# Nanobody mutations against a bacterial mycothiol-dependent maleylpyruvate isomerase metal-binding domain-containing protein

Target sequence: MTFEEQIQQLEHCVEAFAGSIALLDERLMLTKVTNWTARDIVAHLIGWNRYIVRGGGQILLSELPFYDVDPGPDYSNVNAALVREYADTDRSALLQSLNASARELTSFLRALDPGAWDRDFGVRHKGETLTVKSTVDDPIADYRHHRAQLEEFRSRAGVQDAPPPGRGDGA

Starting nanobody binder, numbered sequentially: DVQLVESGGGLVQPGGSLRLSCAASESTISNYIMAWYRQGPGEQRELVAVILPSGLQVYADSVKGRFTISRDNAKNMVYLLMSNLRPEDTAVYYCNRVLGEPWGQGTQVTVSS

Here is the predicted structure of the unmutated complex.
């Protein structure tokens, strides 16, 4: 997958996830999907968009990203802090912040020299090389995972896509 | 090719301050992540700070809290404000985009009592 293709894939994943959030009313935004509400999931993703920009900058400096120093099991401490910082009661505000933070991330990636994308700057974490590319692979998977969770949640809650004009499913 | 001219170095006592300047020949640097590097005697050139087109700044741990990178895109300038200088900050300082070429001549910073 090329550098530009991966950026476009990230943009697509963000758009698809935001679309799933847009189908929830404010009550369903605050209902538990898992141990997190949809609001918590959006806050988590906003935070990681911004953390990856700063962490990517640290990788360029041959530094371990700050969130990898002592993340706790499955990054639980990091995620709890992000949920506390970015959660908002207003779905529209959350979606605006999600889209803004995603643009911050894609702008950072597009400002990189192509040779920097998967370059080994000497950063190691748990025996693995961290590159800017490898830090972007994680959020793509995370967006897909959370979108699948939301789709299952909407199905259980009976939330459906709007029917096309002039056609009613089940009518 | 982007030409880069660093200036503002000098001899300073520990705890002192200096402001380095980097003049770029082309306005297109506003679209790049710009960086300051330094190279001490017998050492490899190392990145110490980057500034994104957005203005977001990231610093190496060794200079965090003491150095400030900034840019003035209207003037095609990048700056490094260095405070609380230490002898280990002694180096030739260069600016460039990350992985950029060519390099300028750099500007010497010497910190000694």
């Amino acid at each position: 997958m090329t550098f530009e293709e991966q950026i476009q894939q990230l943009e697509h994943c963000v758009e698809a996830f935001a679309g799933s959030i847009a189908l929830l009313d404010e009550r369903l935004m605050l209902t538990k999907v898992t141990n997190w509400t949809a609001r918590d999931i959006v806050a988590h993703l906003i935070g990681w968009n911004r953390y990856i920009v700063r962490g990517g900058g640290q990788i360029l400096l041959s530094e371990l990203p700050f969130y990898d120093v002592d993340p706790g099991p499955d990054y639980s401490n990091v995620n709890a802090a992000l949920v506390r910082e970015y959660a908002d009661t207003d779905r529209s505000a959350l979606l605006q912040s999600l889209n803004a933070s995603a643009r911050e991330l894609t702008s950072f990636l597009r400002a990189l020299d192509p040779g920097a994308w998967d370059r080994d700057f000497g950063v190691r974490h748990k025996g693995e090389t961290l590159t800017v590319k490898s830090t972007v692979d994680d959020p793509i998977a995370d967006y897909r995972h959370h979108r699948a969770q939301l789709e299952e949640f909407r199905s259980r809650a009976g939330v459906q896509d709007a029917p096309p004009p002039g056609r009613g499913d089940g009518a | 090719d982007v030409q880069l001219v660093e200036s503002g170095g000098g001899l300073v006592q520990p705890g002192g301050s200096l402001r380095l300047s980097c003049a770029a020949s082309e306005s297109t640097i506003s679209n790049y992540i710009m960086a300051w590097y330094r190279q001490g005697p017998g050492e490899q050139r190392e990145l110490v700070a980057v500034i994104l087109p957005s203005g977001l700044q990231v610093y190496a741990d060794s200079v965090k809290g003491r150095f400030t990178i900034s840019r003035d895109n209207a003037k095609n300038m990048v700056y490094l404000l260095m405070s609380n200088l230490r002898p280990e900050d002694t180096a030739v300082y260069y600016c460039n985009r990350v992985l950029g070429e060519p390099w300028g001549q750099g500007t010497q910073v010497t910190v000694s009592s």

All structures and binding effects here are computed, and no binder has been made or tested.

## L to I at position 52, P to F at position 53

In the starting binder's CDR2 loop, L52 rests against target F108 and P53 against target A111. Once these mutations are adopted, the binder is predicted to bind far more loosely. No reliable complex emerges, possibly because phenylalanine crowds the site or the loop needs proline's rigidity. The starting design stays.

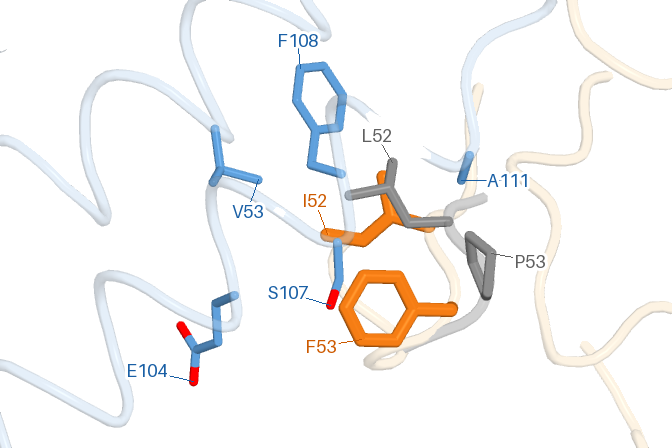
Mutations at 52 (L to I) and 53 (P to F) near target F108 and A111, with old side chains gray, new ones orange and target residues blue. Only one of the repeated predictions is pictured each time, with dashes for its possible hydrogen bonds; the text goes by what most predictions agree on, which may be fewer bonds.

## V to I at position 50, L to W at position 52

Binder V50, also in CDR2, contacts target L61, while L52 meets target F108. With both enlarged, affinity will probably fall sharply. The binder's placement becomes uncertain, perhaps for lack of room, and the pair is dropped.

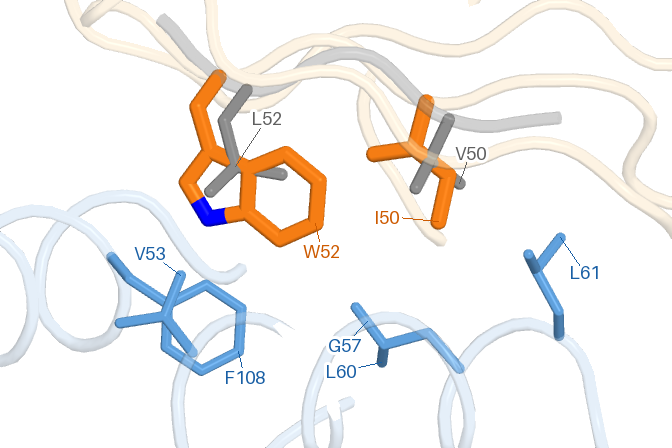
Positions 50 (V to I) and 52 (L to W), with target L61 and F108.

## L to A at position 52, E to G at position 101

Binder L52 lies against target F108, whereas E101 in CDR3 has no stable contact. These mutations put predicted binding far below the best design so far and are discarded. Without a trustworthy structure, lost packing cannot be distinguished from a loosened CDR3.

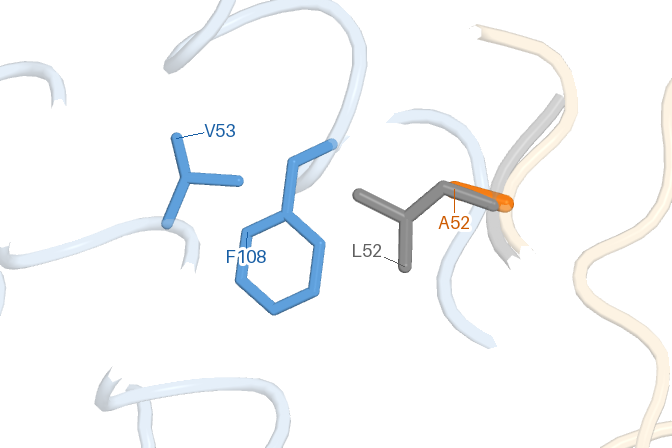
L to A at position 52, overlaid on the earlier pose, with target V53 and F108.

## N to M at position 31, I to W at position 33

In CDR1, binder N31 grazes target A111, and I33 sits among target L60, F108, A111 and L112. Once this variant is adopted, modelled binding is much weaker, so it is set aside. No dependable pose appears; tryptophan may be too large for this hydrophobic patch.

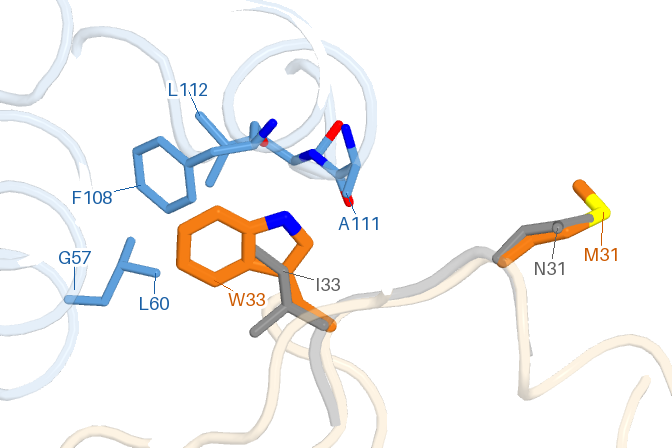
Positions 31 (N to M) and 33 (I to W), overlaid on the earlier pose, with target L60, F108, A111 and L112.

## Y to H at position 59, E to R at position 101

Binder Y59 in CDR2 only brushes target L61, and E101 has no steady partner. With these mutations, affinity will probably increase, making this the best design so far. H59 lightly touches target L61 and E63, while R101 finds no lasting contact. Such small differences do not explain the gain.

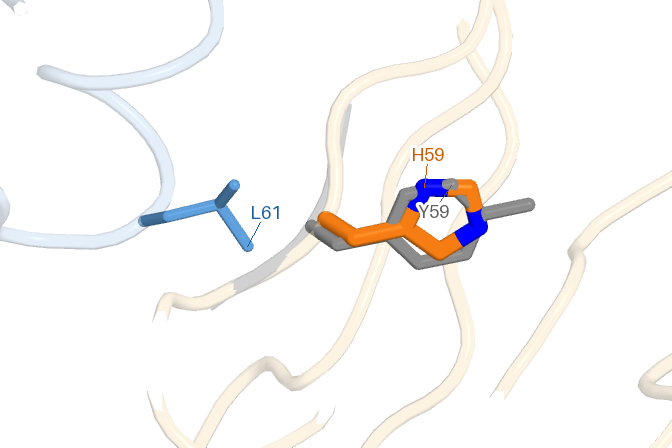
Y to H at position 59, with target L61.

## N to G at position 31, Y to K at position 32, L to A at position 52

Binder N31 and Y32 skim target A111, and L52 contacts target F108. Together, the mutations raise predicted binding above the best design so far and are kept.

Binder K32 forms a salt bridge with target D113, G31 grazes target R110 and A111, and A52 hardly reaches F108. Binder I33 gains a backbone-to-backbone hydrogen bond with target A111, and V98 meets target F121, while binder V50 and L99 lose target L61 and G115, respectively. Smaller side chains may let CDR1 settle closer. Alanine at 52 also appears in an earlier, much weaker candidate, so its effect seems to depend on accompanying mutations.

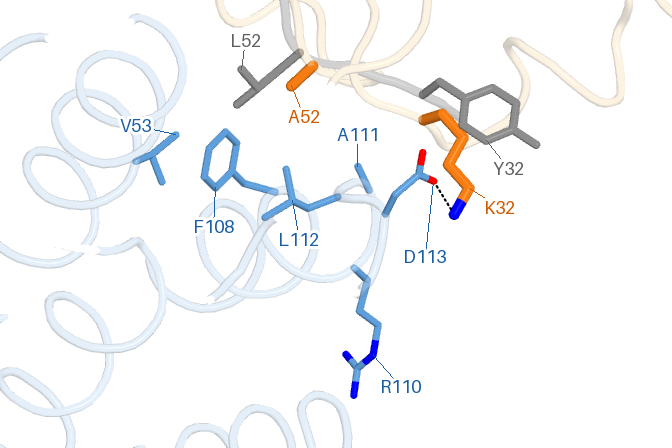
Positions 32 (Y to K) and 52 (L to A), with target F108, A111 and D113.

## S to E at position 30, L to I at position 56

Binder S30 in CDR1 has no stable contact, and L56 in CDR2 leans on target V53. Once this variant is adopted, the binder is expected to bind more tightly, and it becomes the best design so far.

Binder E30 stays free and I56 keeps target V53. Binder V50, P53 and S54 gain target G57, S107 and E104, respectively. Binder K32 and R97 lose their salt bridges to target D113, and I33 loses its backbone hydrogen bond. Closer CDR2 packing, perhaps favored by isoleucine's branching near the backbone, appears to outweigh these losses.

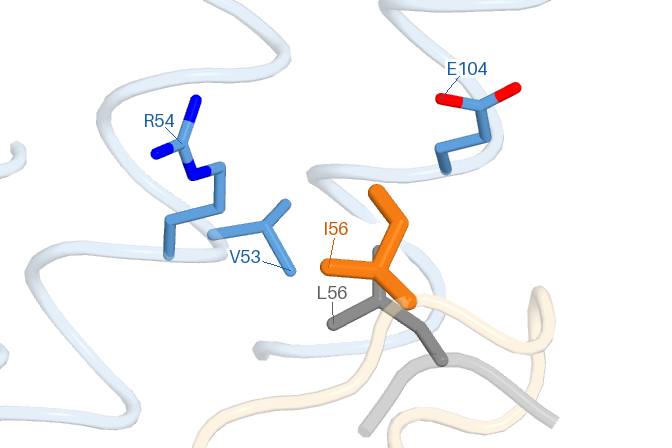
L to I at position 56, with target V53, R54 and E104.

## K to T at position 32, I to L at position 33, H to R at position 59

Binder K32 grazes target A111, I33 contacts target F108, A111 and L112, and H59 brushes target L61 and E63. With these mutations, affinity will probably drop steeply, so none is retained. All three replacements keep the same partners, although binder V50 loses target G57. The contacts leave so large a decline unexplained.

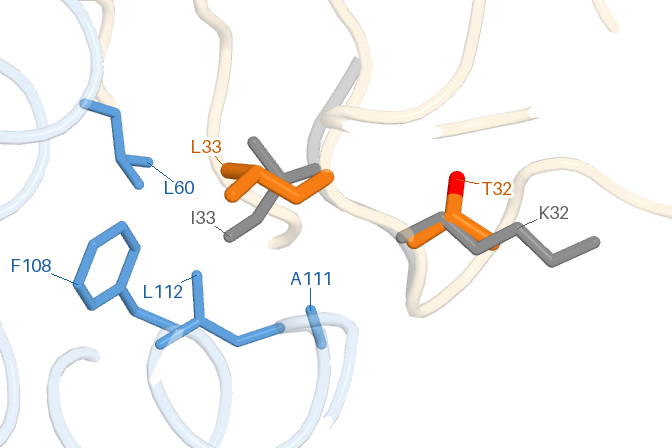
Positions 32 (K to T) and 33 (I to L), with target F108, A111 and L112.

## P to G at position 53, I to M at position 56

Binder P53 rests on target S107 and A111, and I56 on target V53. This pair leaves predicted binding far below the best design so far and is dropped. M56 reaches target V53 and R54, but G53 holds no steady contact. Glycine probably sacrifices both the packing and the rigidity of proline's ring.

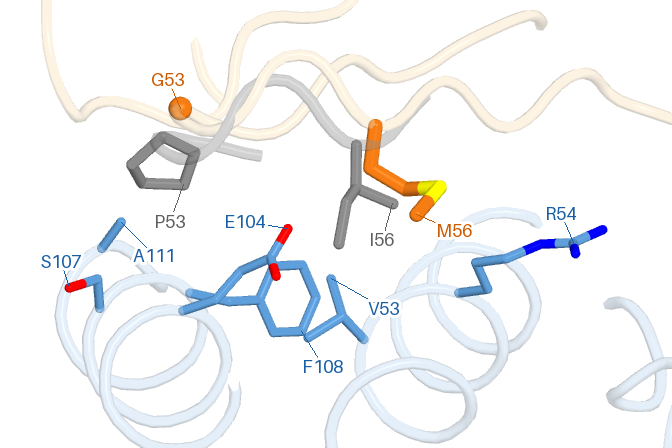
Positions 53 (P to G) and 56 (I to M), with target V53, R54, S107 and A111.

## P to I at position 53, V to Q at position 58

Binder P53 meets target S107 and A111, while V58 in CDR2 nestles among target R54, G57, Q58 and L61. Once these mutations are adopted, computed binding is much looser, and the candidate is discarded. Its pose is unresolved. A longer, polar glutamine may fit poorly against the target helix, though losing proline could suffice.

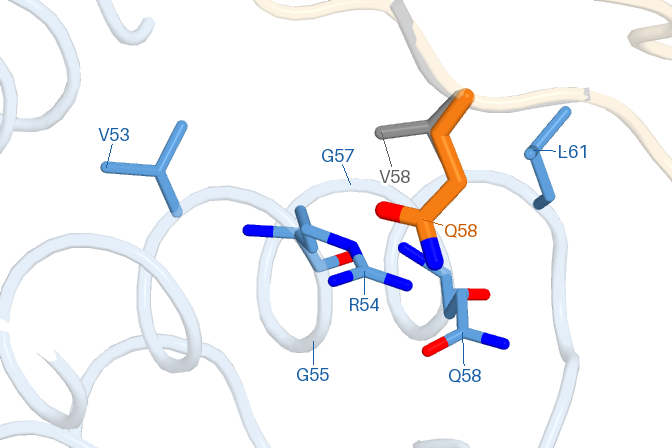
V to Q at position 58, overlaid on the earlier pose, with target R54, G57, Q58 and L61.

## K to R at position 32, S to N at position 54

Binder K32 lightly touches target A111, and S54 contacts target E104. With these mutations, affinity will probably stay about level, so the best design so far stands.

Binder R32 hydrogen-bonds to the backbone of target L112 and, like R97, forms a salt bridge with target D113. Binder I33 regains its backbone bond to A111. However, N54 only skims target E104 and S107, and binder V50, P53 and V58 lose target G57, S107 and R54, respectively. The polar gains and packing losses seem to cancel.

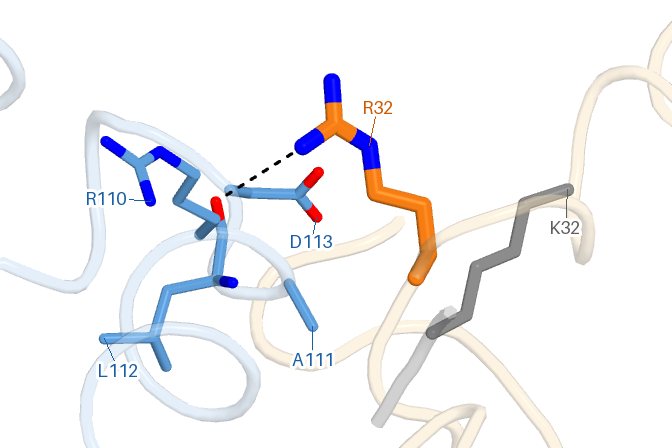
K to R at position 32, with target L112 and D113.

## G to N at position 31, S to T at position 54, V to A at position 58

Binder G31 grazes target A111, S54 meets target E104, and V58 contacts target R54, G57, Q58 and L61. The mutations send predicted binding far below the best design so far and are not kept.

Binder N31 brushes target R110 and A111, T54 has no stable partner, and A58 retains only target G57. Binder V50, P53 and L99 also shed contacts. The salt bridges to target D113 and the backbone bond to A111 return, but apparently cannot replace the lost packing.

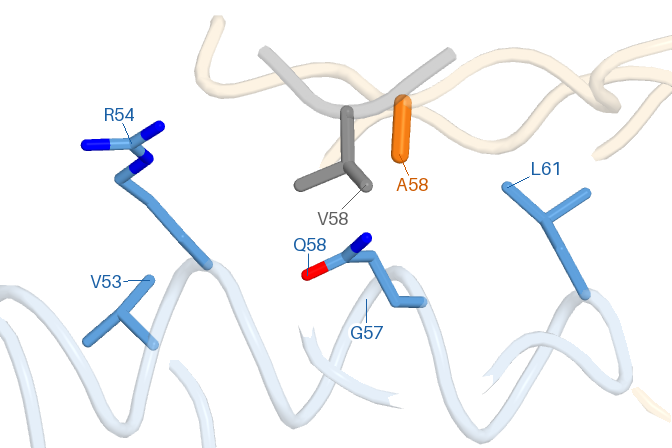
V to A at position 58, with target R54, G57, Q58 and L61.

## I to W at position 33, P to K at position 53

Binder I33 lies against target F108, A111 and L112, and P53 against target S107 and A111. Once this variant is adopted, the binder is predicted to hold the target far more weakly, so it is dropped. No credible complex forms in the model, plausibly because bulk and charge land on a close-fitting, largely nonpolar surface.

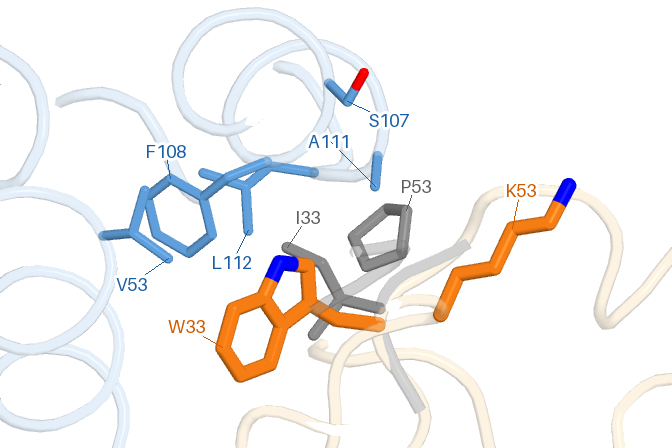
Positions 33 (I to W) and 53 (P to K), with target S107, F108, A111 and L112.

## I to L at position 56, H to Y at position 59

Binder I56 contacts target V53, and H59 brushes target L61 and E63. With both reverted, affinity will probably decrease greatly, and neither reversion is kept. L56 touches target V53 and R54, while Y59 grazes only target L61. Binder V50, P53 and S54 lose target G57, S107 and E104, suggesting that CDR2 sits less snugly.

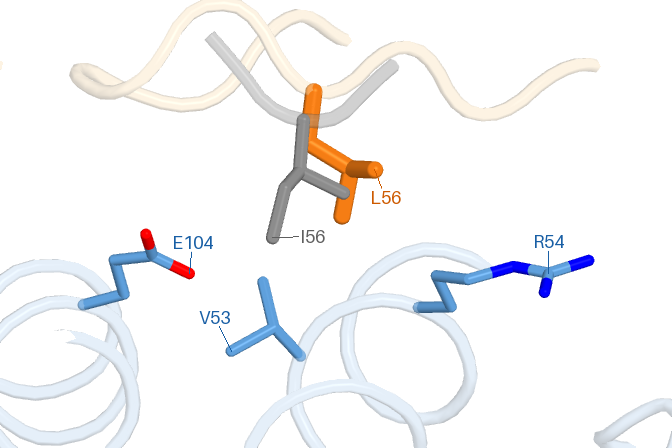
I to L at position 56, with target V53, R54 and E104.

## G to N at position 31, H to Y at position 59

Binder G31 skims target A111, and H59 skims target L61 and E63. These reversions put predicted binding far below the best design so far and are discarded. N31 keeps its light contact, Y59 loses target E63, and binder V50 and P53 lose target G57 and S107. Both candidates restoring tyrosine fare poorly, suggesting that histidine helps seat CDR2, although neither isolates it.

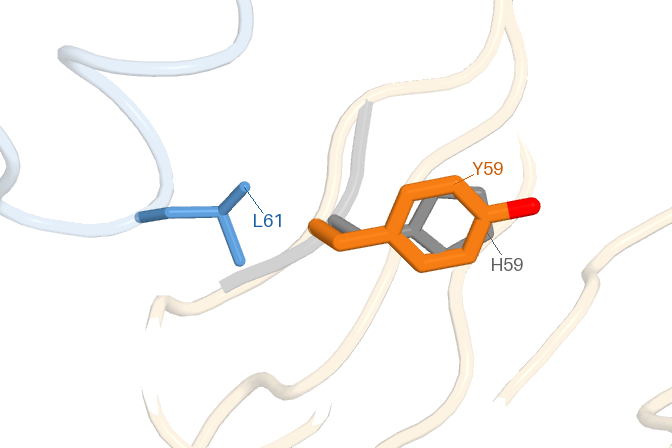
H to Y at position 59, with target L61.

## I to V at position 29, G to D at position 55

Neither binder I29 in CDR1 nor G55 in CDR2 touches the target steadily. Once these mutations are adopted, predicted binding is tighter, and both are kept. The new residues also lack stable contacts, but binder P53 gains target F108. An indirect adjustment of the loops may be responsible.

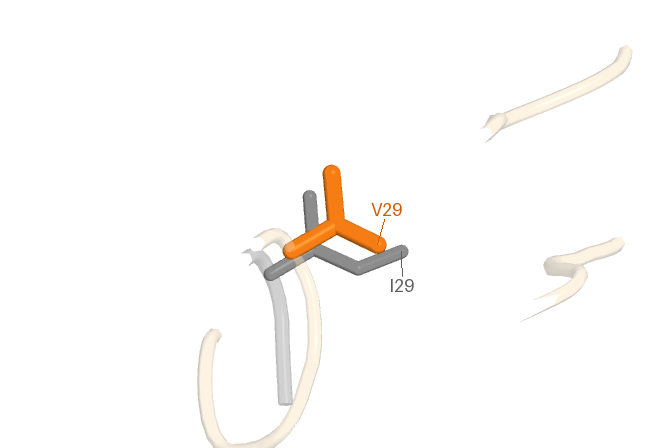
I to V at position 29, with no target residue close enough to be drawn.

## The final design and the target's preferences

This last candidate is the best overall, with a confidently modelled interface and predicted binding far stronger than the starting design's. It carries V29, E30, G31, K32, A52, D55, I56, H59 and R101.

Final sequence: DVQLVESGGGLVQPGGSLRLSCAASESTVEGKIMAWYRQGPGEQRELVAVIAPSDIQVHADSVKGRFTISRDNAKNMVYLLMSNLRPEDTAVYYCNRVLGRPWGQGTQVTVSS

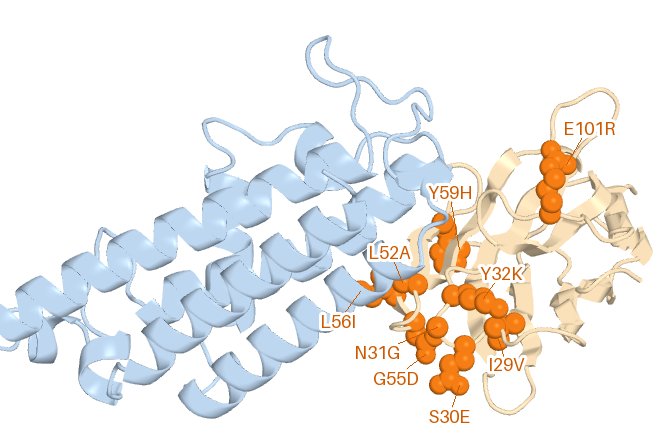
The final complex, with the target pale blue, the binder pale orange and side chains that differ from the start as orange spheres.

The predictions favor compact, mostly hydrophobic side chains against the target's helices. Binder I33 and P53 cover target F108 and A111, with small, polar S54 beside target E104. Branched I56 meets target V53, and V58 fits among target R54, G57, Q58 and L61. Binder L47 and V98 add hydrophobic contact with target L60, and L99 lies against target D113, G115, A116 and R119. Binder D61 makes a backbone hydrogen bond with target E63 despite their like charges. These last four binder positions are never varied.

Because mutations arrive in groups, individual preferences remain inferences. The predictions favor keeping glycine at binder position 31 and histidine at 59, and they disfavor tryptophan at 33 or 52 and replacing P53 or V58. Salt bridges to target D113 appear dispensable and not worth any loss of CDR2 packing.